Side-chain changes in a nanobody against a PqqD family protein

The starting design was a 116-residue nanobody directed at a PqqD family protein from Pseudomonadota. All structures and binding effects described here were predicted by computation, not measured.

Target: MNLTDRVAIPAQVMARQVGKETVILDLASGTYFGLDPVGARIWILLSEGKTVGEICRTMLDEYEVEPAPLEKDVLSLLQTLERQGLVKIEAA

Starting design, numbered sequentially rather than by an antibody scheme: EVQLVESGGGLVQPGRSLTLSCAASGFTEGIILRGWYRQAPGKQRELVAAIIEDETGYADSVKGRFTISRDNAKNSIYLQMNSLRPEDTALYYCAALKVSIDKDYWGQGTQVTVSS

Predicted complex (target, then binder):
């Protein structure tokens, strides 16, 4: 996974923000996943077509955290979502 | 602790209708996703229908025939199953997800058999 990669959401995946959280459901596989408020923000950014690097930079601007731990958490979440089939990582 | 109890399964003829119910009890605050899954013998469990808030989603195989609904006063969801086919024969489970603690809950299932 490279910082220039983009993240696509498969057409059969539905997501809804409820309060500060997000629920993701793949209608074809039945796989579901819950996102806490930080994960929900990452989901919004990837839904806007941002690259992995742009997501990290935006999150660093919005949260008072160190760059290395934040980048690690973003990549870890995206890898988890890809493993579950809830997103696709695409080379720009 | 959340407990889910399905009911309403049975043996029905093709083309008929059936309504499943799932009552939730216990500490149900924070449940965001509720849904129906089914599993036929020798097959993997598959999604049938789900509801998040007031938004519903359906598997392609049941779209237009099945309807999920919710009664918050009874802490219950329902599955109206119309135009039943033999392929709908399965053990039907309801499921619920609490996102804040990353916990899902499953009922024990209710059998639906569609046969002549």
């Amino acid at each position: 996974m490279n910082l220039t990669d983009r993240v696509a959401i498969p057409a059969q995946v539905m997501a809804r923000q409820v309060g500060k959280e997000t629920v993701i459901l793949d209608l074809a596989s039945g796989t579901y996943f819950g996102l806490d408020p930080v994960g929900a923000r990452i989901w919004i950014l990837l839904s806007e077509g941002k690259t992995v690097g742009e997501i990290c930079r935006t999150m660093l601007d919005e949260y008072e955290v160190e760059p290395a731990p934040l980048e690690k958490d973003v990549l870890s979440l995206l890898q988890t979502l890809e493993r579950q089939g809830l997103v696709k990582i695409e080379a720009a | 602790e959340v407990q889910l109890v399905e009911s309403g399964g049975g043996l029905v003829q093709p083309g008929r209708s059936l309504t499943l119910s799932c009552a939730a009890s216990g500490f149900t605050e924070g449940i965001i996703l509720r849904g129906w899954y089914r599993q036929a013998p020798g097959k993997q469990r598959e999604l049938v229908a789900a509801i998040i808030e007031d938004e519903t989603g359906y598997a392609d195989s049941v779209k237009g025939r099945f309807t999920i609904s919710r009664d918050n006063a009874k802490n219950s969801i329902y599955l109206q199953m119309n135009s039943l086919r033999p392929e709908d024969t399965a053990l039907y489970y309801c499921a619920a997800l609490k996102v804040s603690i990353d916990k899902d809950y499953w009922g024990q299932g209710t059998q639906v058999t569609v046969s002549s």

The nanobody lay across the target's strands. Its CDR2 residues I52, E53 and E55 covered target M14, R16, V18 and V23, while I32 and L33 of CDR1 met target V18, E21, V23 and L25. In CDR3, L97 and D104 touched target Y32, and V99 reached target E21 and G34. Framework residues Y37 and L47 rested around target G30.

1. I32→N in CDR1 and E55→L in CDR2 gave a better predicted binder, which became the incumbent. N32 kept contact with target V18 and V23 but left E21. L55 still lay against target M14 and R16, without glutamate's salt bridge. Leucine may suit methionine and the hydrocarbon stem of arginine, though the two changes were not separated.

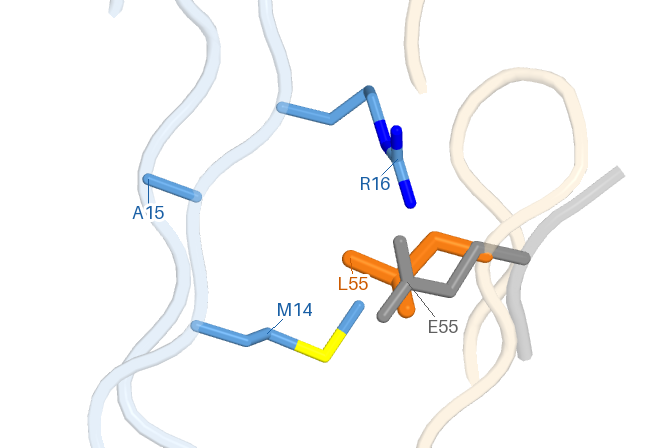
E55→L is shown with the old side chain in gray, the new in orange, and target M14, A15 and R16 in blue. Throughout, dashed lines are the polar contacts of just the one model drawn; the description keeps to bonds found in a majority of the models.

2. With L55→F, A59→Y and D104→Y, the variant was far inferior by the score. F55 retained leucine's partners and Y59 reached target A28, but Y104 lacked aspartate's hydrogen bond to target Y32. Binder E53 and V99 also lost target R16 and V23, respectively. These losses may have outweighed the new contact.

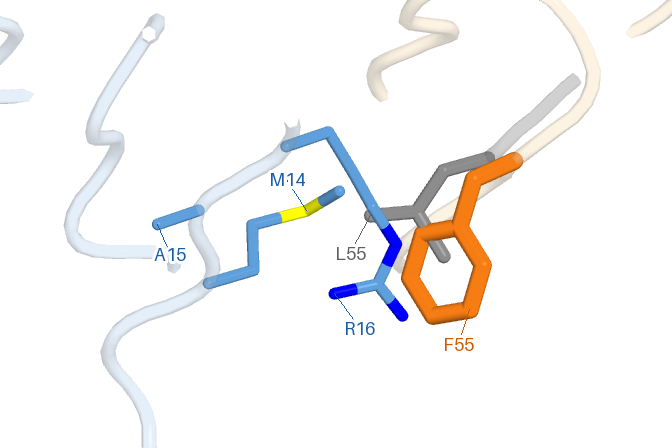
L55→F is shown beside target M14, A15 and R16.

3. The CDR2 changes I52→W, E53→F and A59→M made a much poorer predicted binder. No reliable pose emerged, so the new contacts were unknown. I52 had nestled among target M14, R16 and V23, where tryptophan may have been too large.

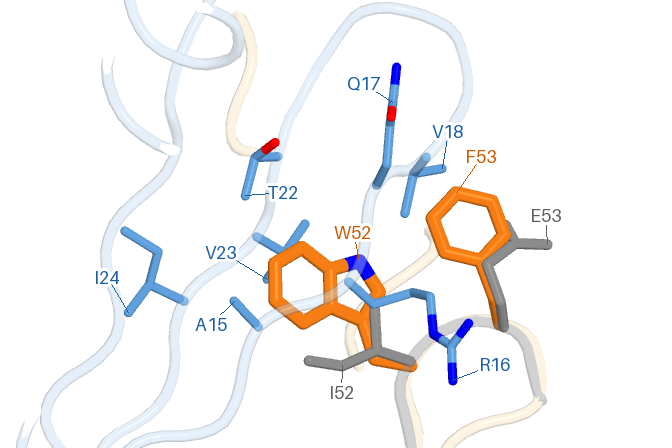
I52→W and E53→F are overlaid on the earlier pose, near target R16, V18 and V23.

4. Combining E53→D and T56→Y in CDR2 with S100→K in CDR3 proved superior by the score, and all three were carried forward. The shorter D53 only grazed target R16 and V18, against which glutamate had packed. Positions 56 and 100 stayed at the fringes of target M14 and E21. The contacts did not explain the gain.

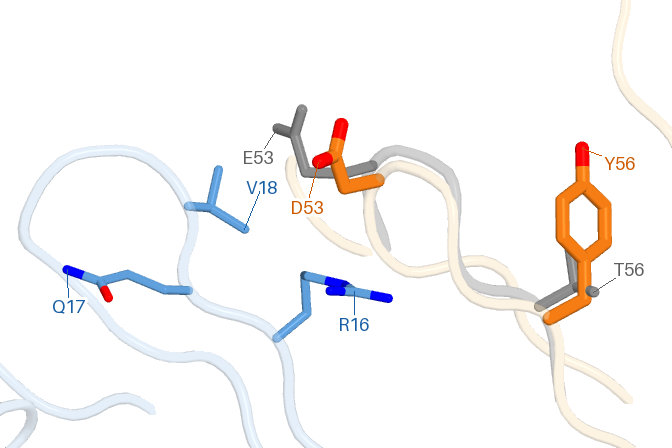
E53→D and T56→Y appear with target R16, Q17 and V18.

5. A variant bearing L33→F, L55→Q and D104→F was far inferior by the score and could not be placed with confidence. Phenylalanine may have crowded the site of binder L33 on target V23 and L25, and at 104 it could not hydrogen-bond to target Y32. Glutamine also made the partner of target M14 polar.

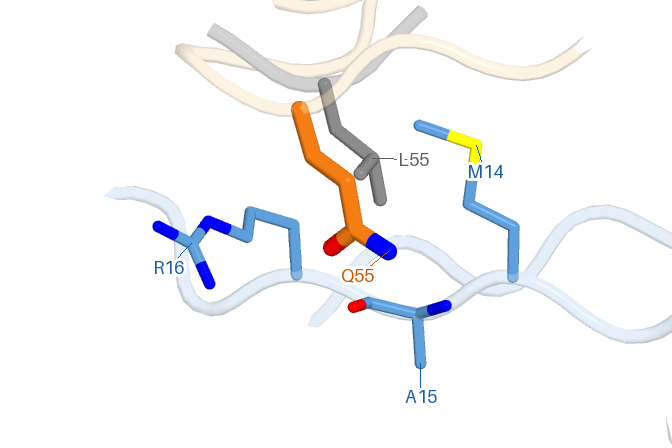
L55→Q appears with target M14, A15 and R16.

6. Y56→H and L97→M left predicted binding about the same, and the incumbent stayed. H56 remained peripheral, and M97 took over leucine's contact with target Y32, suggesting tolerance for another nonpolar chain. Among other shifts, binder K100 gained a salt bridge to target E21, while binder L33 lost target V23.

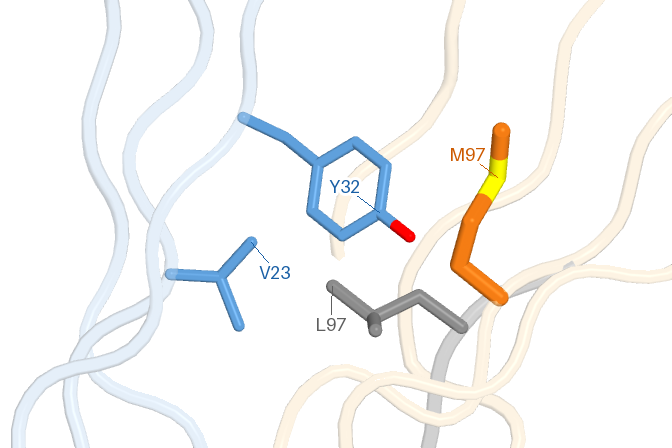
L97→M is drawn with target V23 and Y32.

7. N32→Y, G57→W and A59→M together yielded a much poorer predicted binder, with no dependable pose. N32 had touched target V18, and G57 and A59 had skirted the target's loop residue L27. All three replacements added bulk, so crowding was a plausible cause.

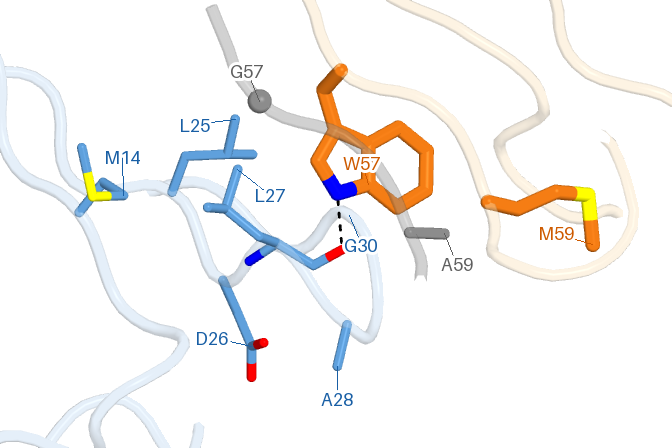
G57→W and A59→M are drawn with target M14, L25, L27 and their neighbors.

8. After I52→D and Y58→F in CDR2, the design was far inferior by the score, and its placement was uncertain. Y58 had scarcely reached target L27, whereas I52 had contacted target M14, R16, V23 and L25. Burying a carboxylate in that largely nonpolar patch was probably costly, even beside an arginine.

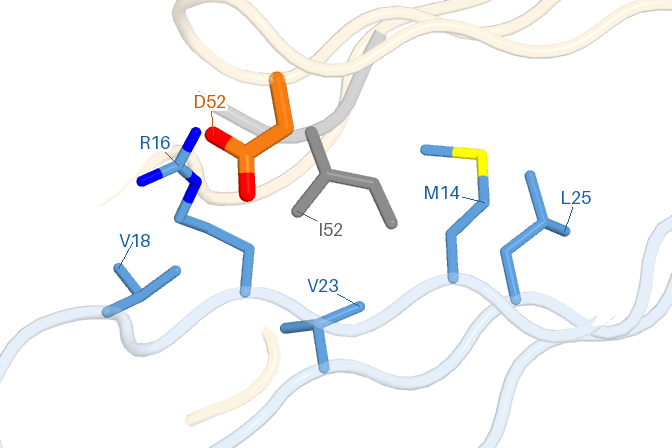
I52→D is shown among target M14, R16, V18, V23 and L25.

9. Pairing D54→W with D104→M produced a poorer predicted binder. W54 only brushed target R16, with which aspartate had formed a salt bridge. M104 stayed against target Y32 but made no hydrogen bond. Either lost polar interaction could have accounted for the decline.

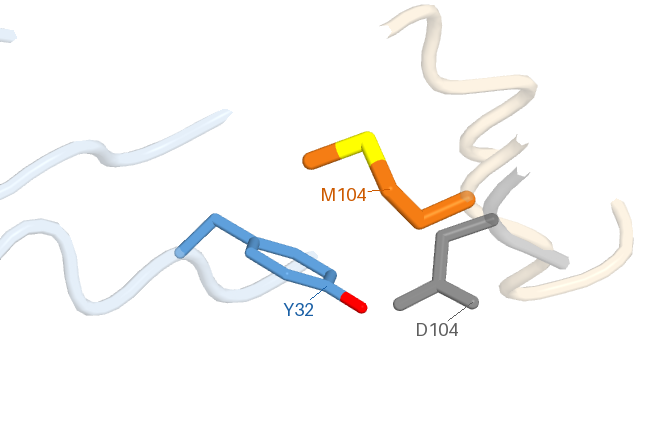
D104→M is shown beside target Y32.

10. The changes N32→V, L55→F and K100→H were about level with the incumbent by the score and were not kept. V32 added target V23, F55 added target L27, and H100 made a backbone hydrogen bond to target E21. Contacts lost by binder L33, I52 and V99 may have offset these gains. Phenylalanine at 55 thus seemed an unlikely sole cause of the fall in variant 2.

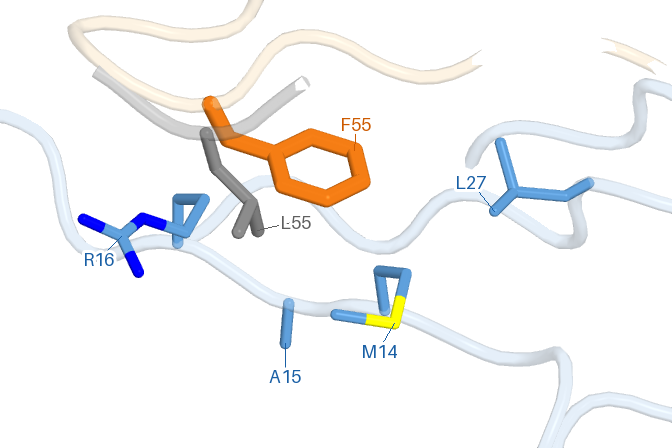
L55→F appears with target M14, A15, R16 and L27.

11. I52→D with D104→E made a much poorer predicted binder, for which no trustworthy pose was found. Glutamate preserved the carboxylate that had bonded to target Y32. Suspicion fell mainly on the loss of isoleucine's nonpolar packing, shared with variant 8.

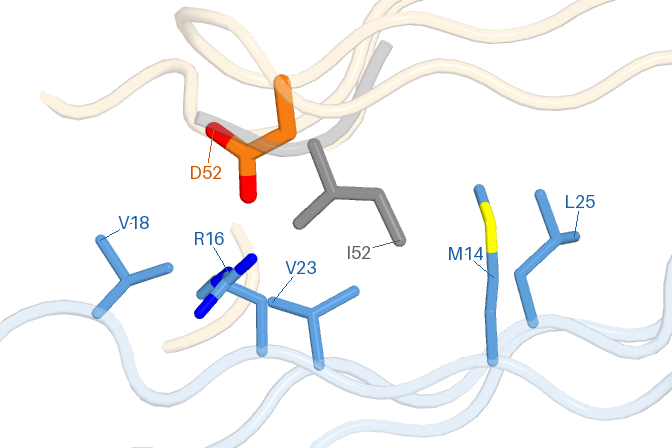
I52→D is overlaid on the earlier pose, among target M14, R16, V18, V23 and L25.

12. The variant with N32→V and L55→E was inferior by the score. V32 again added target V23, and E55 restored the salt bridge to target R16. Read with variants 1 and 10, this suggested that position 55 preferred a nonpolar side chain, perhaps because the ion pair did not repay the cost of stripping water from glutamate.

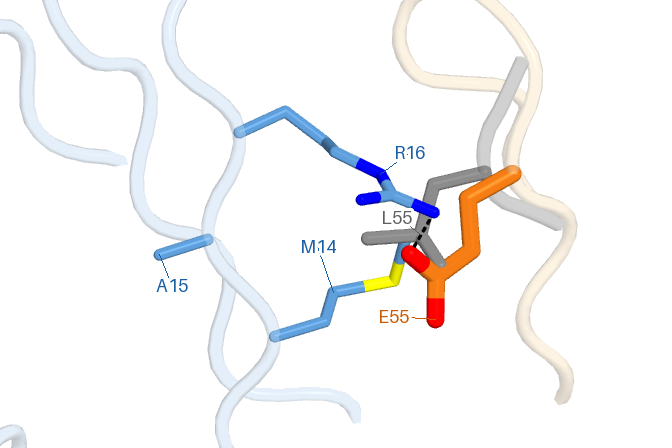
L55→E is drawn with target M14, A15 and R16.

13. L33→S in CDR1 and V99→L in CDR3 resulted in a much poorer predicted binder. S33 gave up leucine's packing against target V23 and L25 and hydrogen-bonded to target Y32, which binder D104 no longer touched. L99 kept target V23 and G34 but lost E21. The new bond was apparently little compensation for these losses.

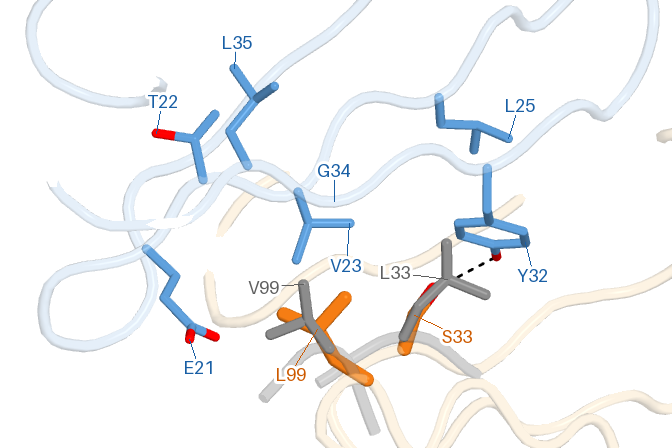
V99→L and L33→S appear with target E21, V23, L25, Y32 and G34.

14. With G57→M and Y58→M in CDR2, the design was far inferior by the score. M57 spread over target M14, L25 and L27, while M58 made no lasting contact. Binder L33 lost target L25, binder I52 lost target M14, and the salt bridge from binder D54 to target R16 disappeared. M57 may have displaced better-placed neighbors.

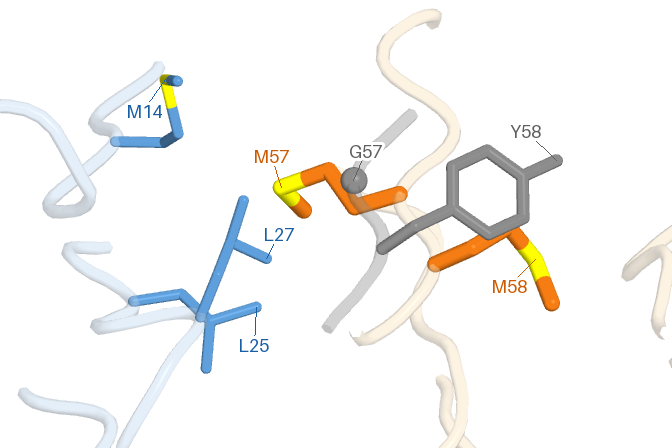
G57→M and Y58→M are shown with target M14, L25 and L27.

15. The CDR3 changes L97→I and D104→E gave a better predicted binder and a new incumbent. Both residues still lay against target Y32, and E104 preserved the hydrogen bond. Binder L55 gained target A15, binder V99 gained target Y32, and binder K100 formed a salt bridge with target E21. Binder L33 and Y37 let go of target V23 and G30, respectively. A better fit around the tyrosine was possible, although similar shifts had brought no gain in variant 6.

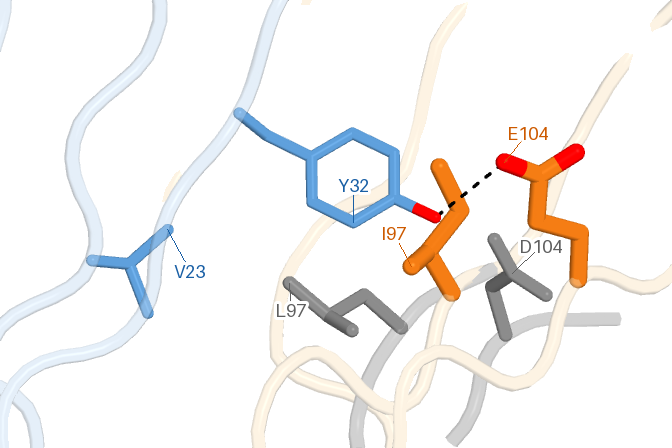
D104→E and L97→I are drawn with target V23 and Y32.

16. D53→T and Y56→A left the design essentially unchanged by the score, and the incumbent stood. T53 settled against target V18, A56 remained marginal to target M14, and binder L55 lost target A15. The aromatic ring at 56 appeared dispensable.

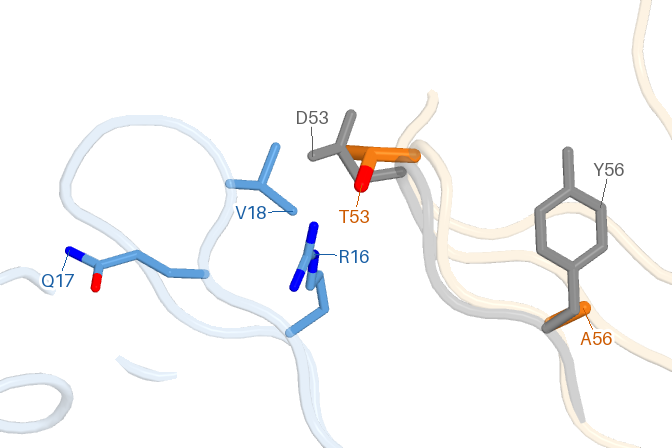
D53→T and Y56→A appear with target R16, Q17 and V18.

The best design was variant 15, a far better predicted binder than the start, with a confidently modelled interface. It carried I32→N, E53→D, E55→L, T56→Y, L97→I, S100→K and D104→E.

Final design: EVQLVESGGGLVQPGRSLTLSCAASGFTEGINLRGWYRQAPGKQRELVAAIIDDLYGYADSVKGRFTISRDNAKNSIYLQMNSLRPEDTALYYCAAIKVKIDKEYWGQGTQVTVSS

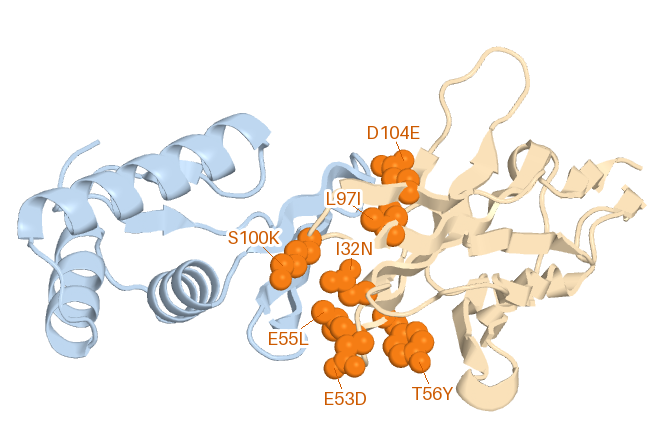
The final complex is shown with the target in pale blue, the binder in pale orange, and side chains that differ from the start as orange spheres.

Because changes always came in groups, preferences at single positions remained inferences. The predictions favored nonpolar cover for the target's strands: binder L33 on target L25, binder I52 among target M14, R16 and V23, and leucine or perhaps phenylalanine at binder position 55. Around target Y32 they favored a nonpolar chain at binder position 97 and a hydrogen-bonding carboxylate at 104, joined in the final model by binder D102. Salt bridges from binder D54 to target R16 and from binder K100 to target E21 completed that interface, while binder positions 53 and 56 seemed more permissive. The predictions disfavored variants that put charge or great bulk at 52, replaced L33 with serine or phenylalanine, put a large residue at 57, or removed the carboxylate at 104.